# Nanobody design against a RelE/StbE family toxin

This site on a RelE/StbE family addiction module toxin from Bacilli poses a mixed chemical problem. Across its strands and helices, hydrophobic side chains lie among charged ones, many acidic, and a binder must cover the former without leaving the latter stripped of water and unpartnered.

Target sequence: MNEYRIEVSESAQNDLREIVRYIQTDLTSPGTAEHFLDGIEKMLEQLAFMPQKFQYVRDDYLASKEYRYTRYKSYLIFYTVDDNHHFVYIHRILNSSRQWEYLI

Starting nanobody: QVQLVESGGGSVQAGGSLRLSCAASGVTLSTYATGWFRQAPGKQREFVAAISRLGSILYYADSVKGRFTITRDNAKNTMYLQMDSLKPEDTAVYYCNAGLFSVGVPFSRYWGQGTQVTVSS

All structures and binding outcomes here are predictions from modeled interfaces, not measurements. Numbering runs sequentially along each chain, without an antibody scheme. Every change is in the nanobody, and each mutant is compared with the parent, the best design so far.

## 1. p.Tyr59Thr and p.Leu100Glu

Predicted binding is greatly reduced. In the parent, CDR2 Tyr59 rests against target Val8 and Gln13, and CDR3 Leu100 against target Glu34. The mutant cannot be placed reliably, so lost ring packing and repulsion between glutamates are only possible explanations.

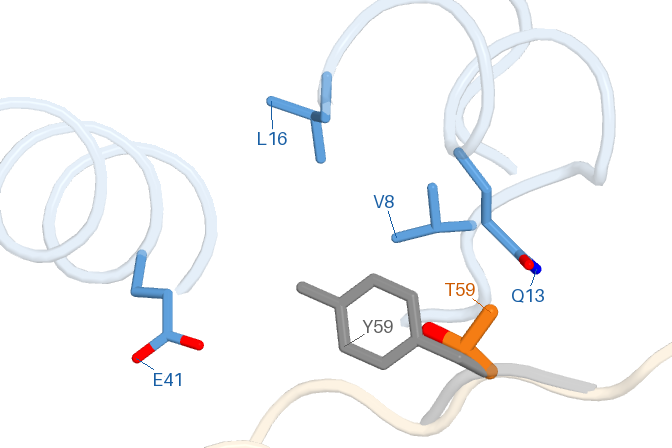
Change p.Tyr59Thr is overlaid on the parent's pose, old side chain gray and new orange, with target Val8, Gln13, Leu16 and Glu41 blue. Each close-up shows one of several predicted models, with close polar atoms joined by dashes; only those that persist from model to model count as bonds in the text.

## 2. p.Leu58Ser and p.Val105Gly

This pair sharply reduces predicted binding. The parent's Leu58, in CDR2, contacts target Arg5 and pairs its backbone with target Ile6 and Val8, while CDR3 Val105 has no lasting partner. Serine may weaken that strand-like pairing, but no dependable binding geometry emerges.

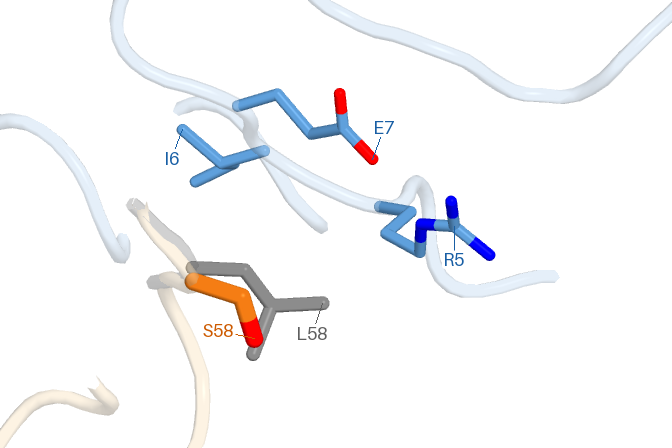
Change p.Leu58Ser is overlaid on the parent's pose beside target Arg5, Ile6 and Glu7.

## 3. p.Leu54Ser and p.Pro106Gly

Predicted binding is improved, and both changes carry forward. CDR2 position 54 trades packing against target Glu45 for a hydrogen bond, plausibly a better match for a carboxylate. CDR3 position 106 loses a faint contact with target Gln24; neither change is tested alone.

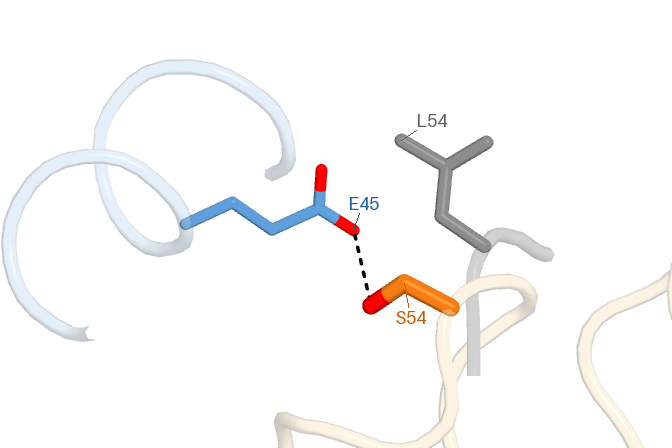
Change p.Leu54Ser appears with target Glu45.

## 4. p.Ser56Met and p.Ile57Tyr

The mutant shows greatly reduced predicted binding. In the parent's CDR2, Ser56 pairs with the target Ile6 backbone, and Ile57 nestles among target Ile6, Glu41, Leu44 and Glu45. Tyrosine may be too bulky there, though the mutant's placement is too uncertain to tell.

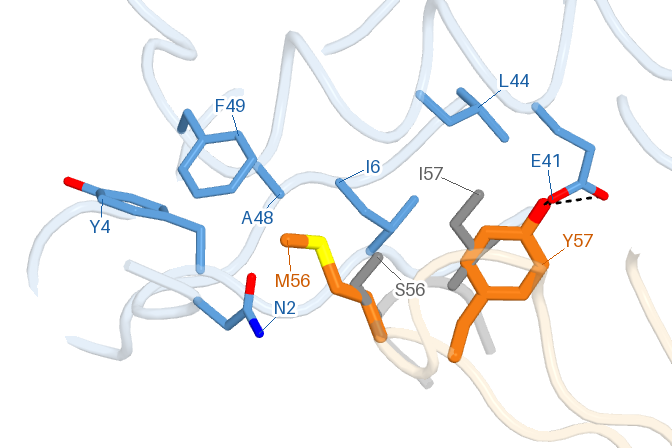
Changes p.Ile57Tyr and p.Ser56Met appear with target Tyr4, Ile6, Glu41 and Leu44.

## 5. p.Thr34Val, p.Gly104Leu and p.Ser108Ala

Predicted binding improves, making this mutant the parent. CDR3 Leu104 reaches target Gln13, Leu16 and Arg17, where glycine makes no stable contact. Nanobody Phe101 gains target Asp38, while Leu100 leaves target Glu34. Added helix coverage probably helps, although Val34 in CDR1 and Ala108 in CDR3 could act indirectly.

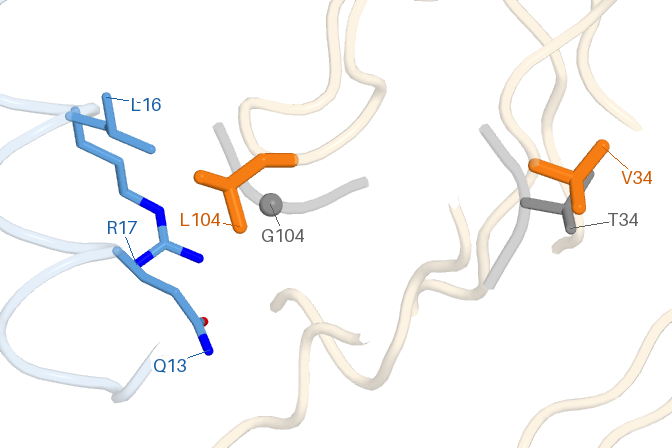
Changes p.Gly104Leu and p.Thr34Val are shown with target Gln13, Leu16 and Arg17.

## 6. p.Gly55Glu and p.Phe101Asn

Predicted binding is essentially unchanged, so the parent stays. CDR2 position 55 keeps its backbone hydrogen bond to target Arg5. CDR3 position 101 exchanges target Glu34 and Asp38 for Leu37, suggesting that its aromatic ring is dispensable.

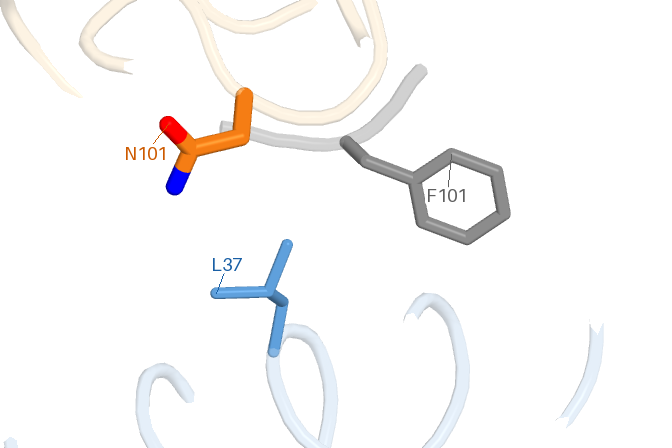
Change p.Phe101Asn appears beside target Leu37, with the parent overlaid on the mutant's pose.

## 7. p.Ser56Ile and p.Gly106Pro

Together these improve predicted binding, and both are kept. Ile56 retains backbone pairing with target Ile6 but loses serine's hydrogen bond to target Glu3; Pro106 makes no lasting contact.

Elsewhere, nanobody Leu58 gains target Phe87, Leu100 regains target Glu34, Phe101 moves from target Glu34 and Asp38 to Glu41, and Leu104 loses target Gln13. Strand-favoring isoleucine and rigid proline may help by steadying their loops.

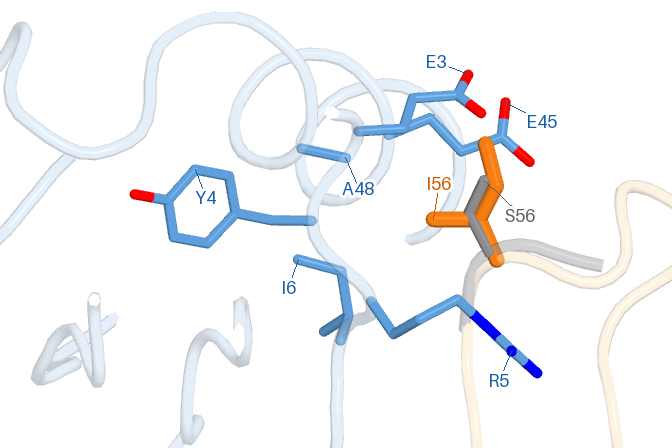
Change p.Ser56Ile is shown with target Glu3 through Ile6, Glu45 and Ala48.

## 8. p.Ile56Gly and p.Leu104Gly

Predicted binding is reduced. Gly56 no longer pairs with target Ile6, and Gly104 only grazes target Arg17, where leucine covers Arg17 and Val20. Nanobody Leu58 also loses target Phe87. Looser loops and thinner packing probably outweigh the contacts Val103 gains with target Gln13 and Arg17.

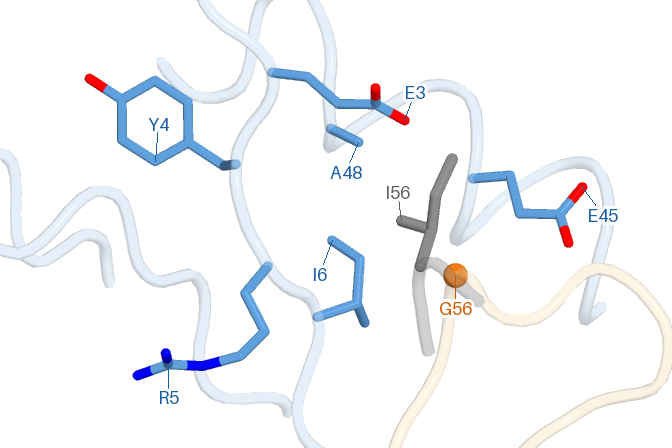
Change p.Ile56Gly appears with target Glu3 through Ile6, Glu45 and Ala48.

## 9. p.Ser52Gly, p.Leu58Ile and p.Gly99Leu

Predicted binding falls steeply. Ile58 keeps its backbone pairing but contacts target Arg5 instead of Phe87. CDR2 position 52 loses light contact with target Glu41 and Glu45, and CDR3 position 99 remains unengaged.

The hydrogen bond from nanobody Tyr59 to target Glu41 and the salt bridge from Lys65 to target Glu7 disappear, though Arg53 gains a bridge to target Glu41. This rearrangement singles out no one change.

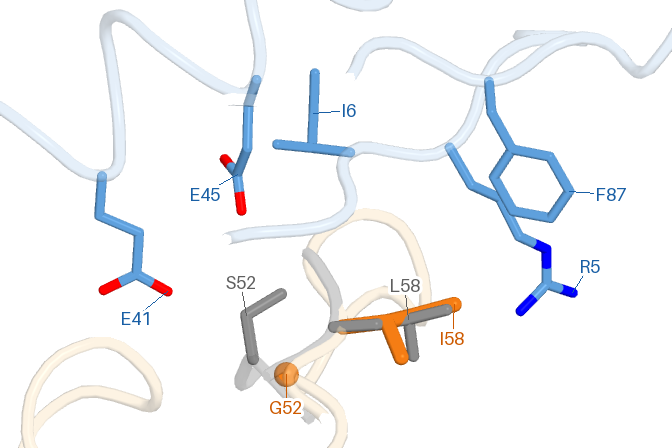
Changes p.Leu58Ile and p.Ser52Gly appear with target Arg5, Ile6, Glu41, Glu45 and Phe87.

## 10. p.Ser54Leu, p.Ile56Ser and p.Leu58Thr

These changes reduce predicted binding. Leu54 cannot replace serine's hydrogen bond to target Glu45, and nanobody Gly55 loses its bond to target Arg5. Ser56 and Thr58 retain backbone pairing, and Thr58 adds a hydrogen bond to the target Ile6 backbone, apparently too little to offset those losses and its departure from target Phe87.

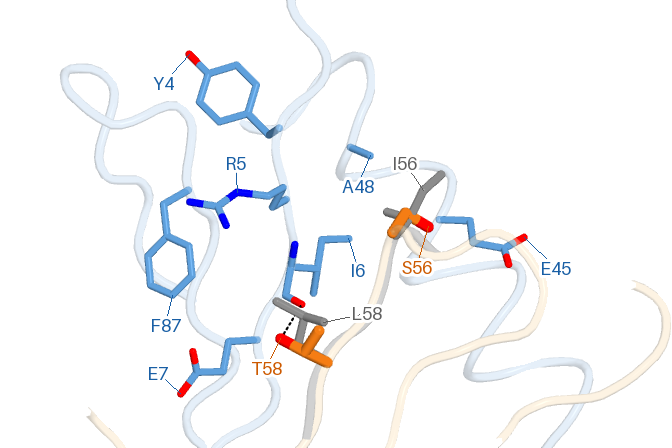
Changes p.Leu58Thr and p.Ile56Ser are shown with target Tyr4 through Glu7 and Phe87.

## 11. p.Ile51Leu and p.Tyr59Leu

Predicted binding is reduced. CDR2 position 51 merely brushes target Arg5 in either form. Leu59 still lies against target Val8 and Gln13 but lacks the hydroxyl to bond with target Glu41, a likely cost. Nanobody Leu58 also leaves target Phe87.

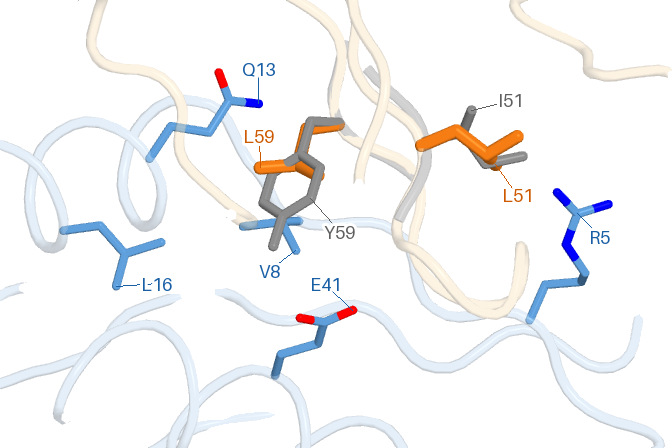
Changes p.Tyr59Leu and p.Ile51Leu appear with target Arg5, Val8, Gln13 and Glu41.

## 12. p.Thr31Asn, p.Ser102Gly and p.Leu104Val

With predicted binding about the same, the parent is retained. Positions 31 in CDR1 and 102 in CDR3 remain without stable contacts. The shorter Val104 only skims target Arg17, Val20 and Leu37, but nanobody Val103 may compensate by contacting target Gln13 and bonding through its backbone to target Arg17.

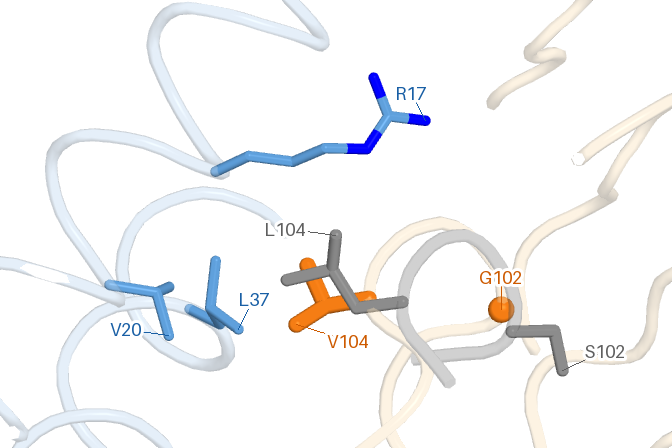
Changes p.Leu104Val and p.Ser102Gly are shown with target Arg17, Val20 and Leu37.

## 13. p.Ser52Tyr, p.Gly55Trp and p.Phe101Asp

Predicted binding is strongly reduced. Tyr52 gains a hydrogen bond to target Asp38 and presses against target Glu41 and Glu45. However, Trp55 loses the backbone bond to target Arg5, and Asp101 loses target Leu37 and Glu41. Tryptophan may be too large, and the acidic helix may repel aspartate where it tolerates neutral asparagine.

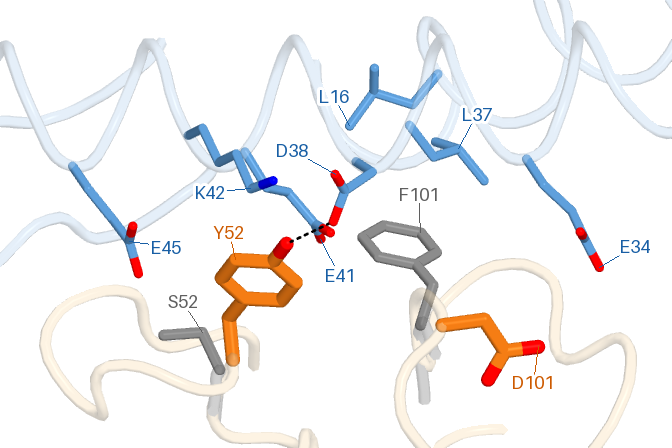
Changes p.Ser52Tyr and p.Phe101Asp appear with target Leu37, Asp38, Glu41 and Glu45.

## 14. p.Ile56Glu and p.Phe107Gly

A large reduction in predicted binding follows. Glu56 keeps its backbone pairing but brings negative charge near target Glu45. In CDR3, Gly107 gives up the ring's contacts with target Val20, Glu34 and Leu37, and the nanobody shifts on the target. Repulsion and lost hydrophobic burial could both contribute.

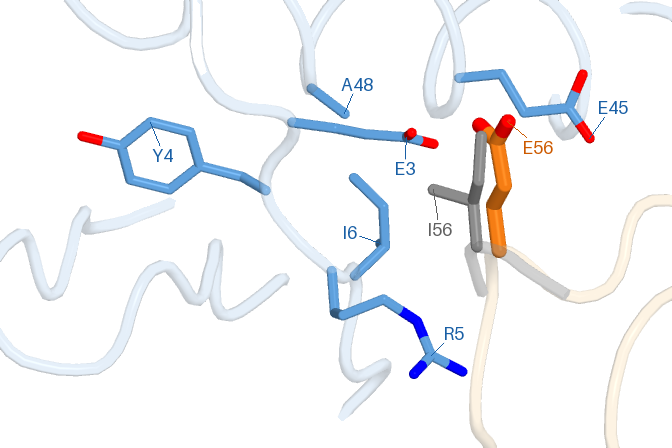
Change p.Ile56Glu is shown with target Glu3 through Ile6, Glu45 and Ala48.

## 15. p.Ser52Asn, p.Ile57Leu and p.Tyr59Leu

The combination greatly reduces predicted binding. Asn52 adds hydrogen bonds to target Glu41 and Glu45, Leu57 keeps isoleucine's partners, and Leu59 again lacks the bond to target Glu41. That loss echoes mutant 11, but the contacts do not explain the larger drop.

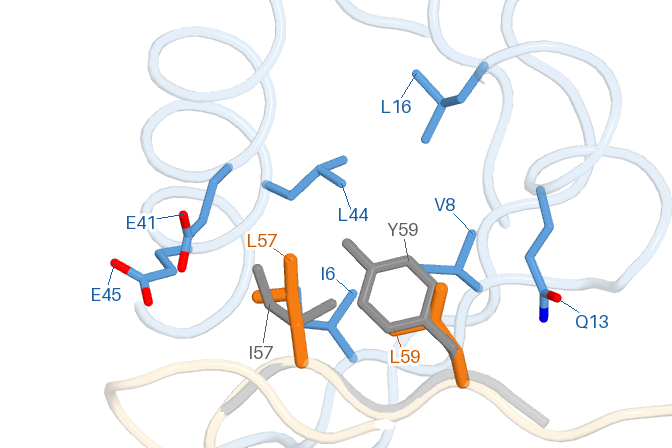
Changes p.Ile57Leu and p.Tyr59Leu appear with target Ile6, Val8, Gln13, Glu41 and Leu44.

## 16. p.Ser54Thr, p.Gly55Asn and p.Leu100Ile

Predicted binding is effectively unchanged, and the parent stays. Thr54 preserves the hydrogen bond to target Glu45, and Asn55 the backbone bond to target Arg5. Ile100 touches target Glu34 more lightly than leucine does, apparently at little cost.

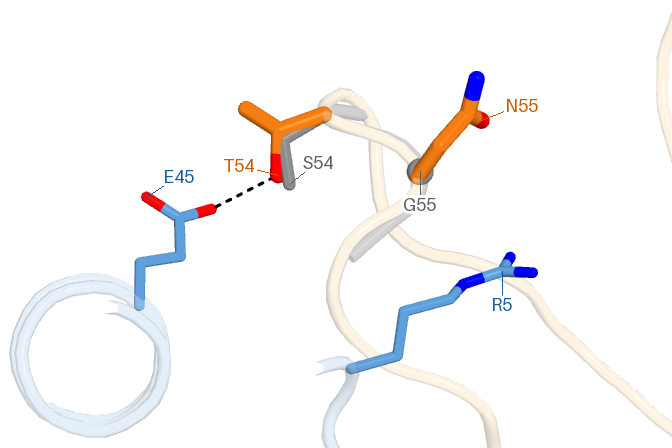
Changes p.Ser54Thr and p.Gly55Asn are shown with target Arg5 and Glu45.

## What the target wants from a binder

Mutant 7 is the best overall, with predicted binding greatly improved over the start. It carries p.Thr34Val, p.Leu54Ser, p.Ser56Ile, p.Gly104Leu and p.Ser108Ala, with Pro106 restored.

Final nanobody: QVQLVESGGGSVQAGGSLRLSCAASGVTLSTYAVGWFRQAPGKQREFVAAISRSGIILYYADSVKGRFTITRDNAKNTMYLQMDSLKPEDTAVYYCNAGLFSVLVPFARYWGQGTQVTVSS

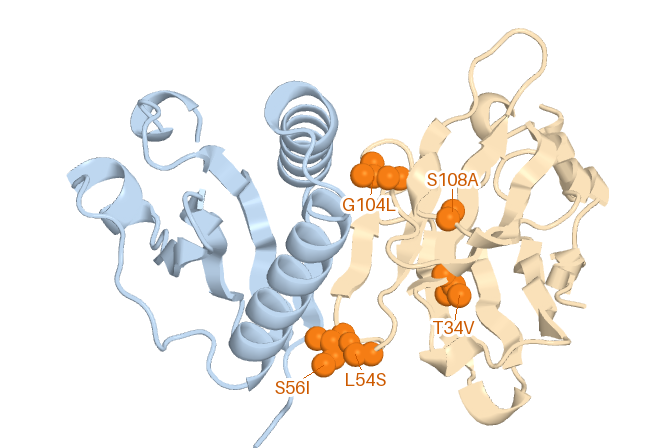
The final complex shows the target in pale blue and the nanobody in pale orange, with side chains that differ from the start as orange spheres.

The predictions favor a CDR2 that pairs its backbone with target Ile6 and Val8, presenting aliphatic Ile56, Ile57 and Leu58. They also favor hydroxyls facing the acidic helix: serine or threonine at 54 for target Glu45, and Tyr59 for target Glu41. Framework Lys65 adds a salt bridge to target Glu7.

In CDR3, they favor hydrophobic cover for the helices, from leucine or valine at 104 and phenylalanine at 107. Nanobody positions 55, 100 and 101 accept some variation.

Because every mutant combines changes, individual preferences remain inferences. Within that limit, the predictions argue against acidic side chains at nanobody positions 56, 100 and 101, large aromatics at 55 and 57, glycine at 56, 104 and 107, and replacing Leu58 or Tyr59.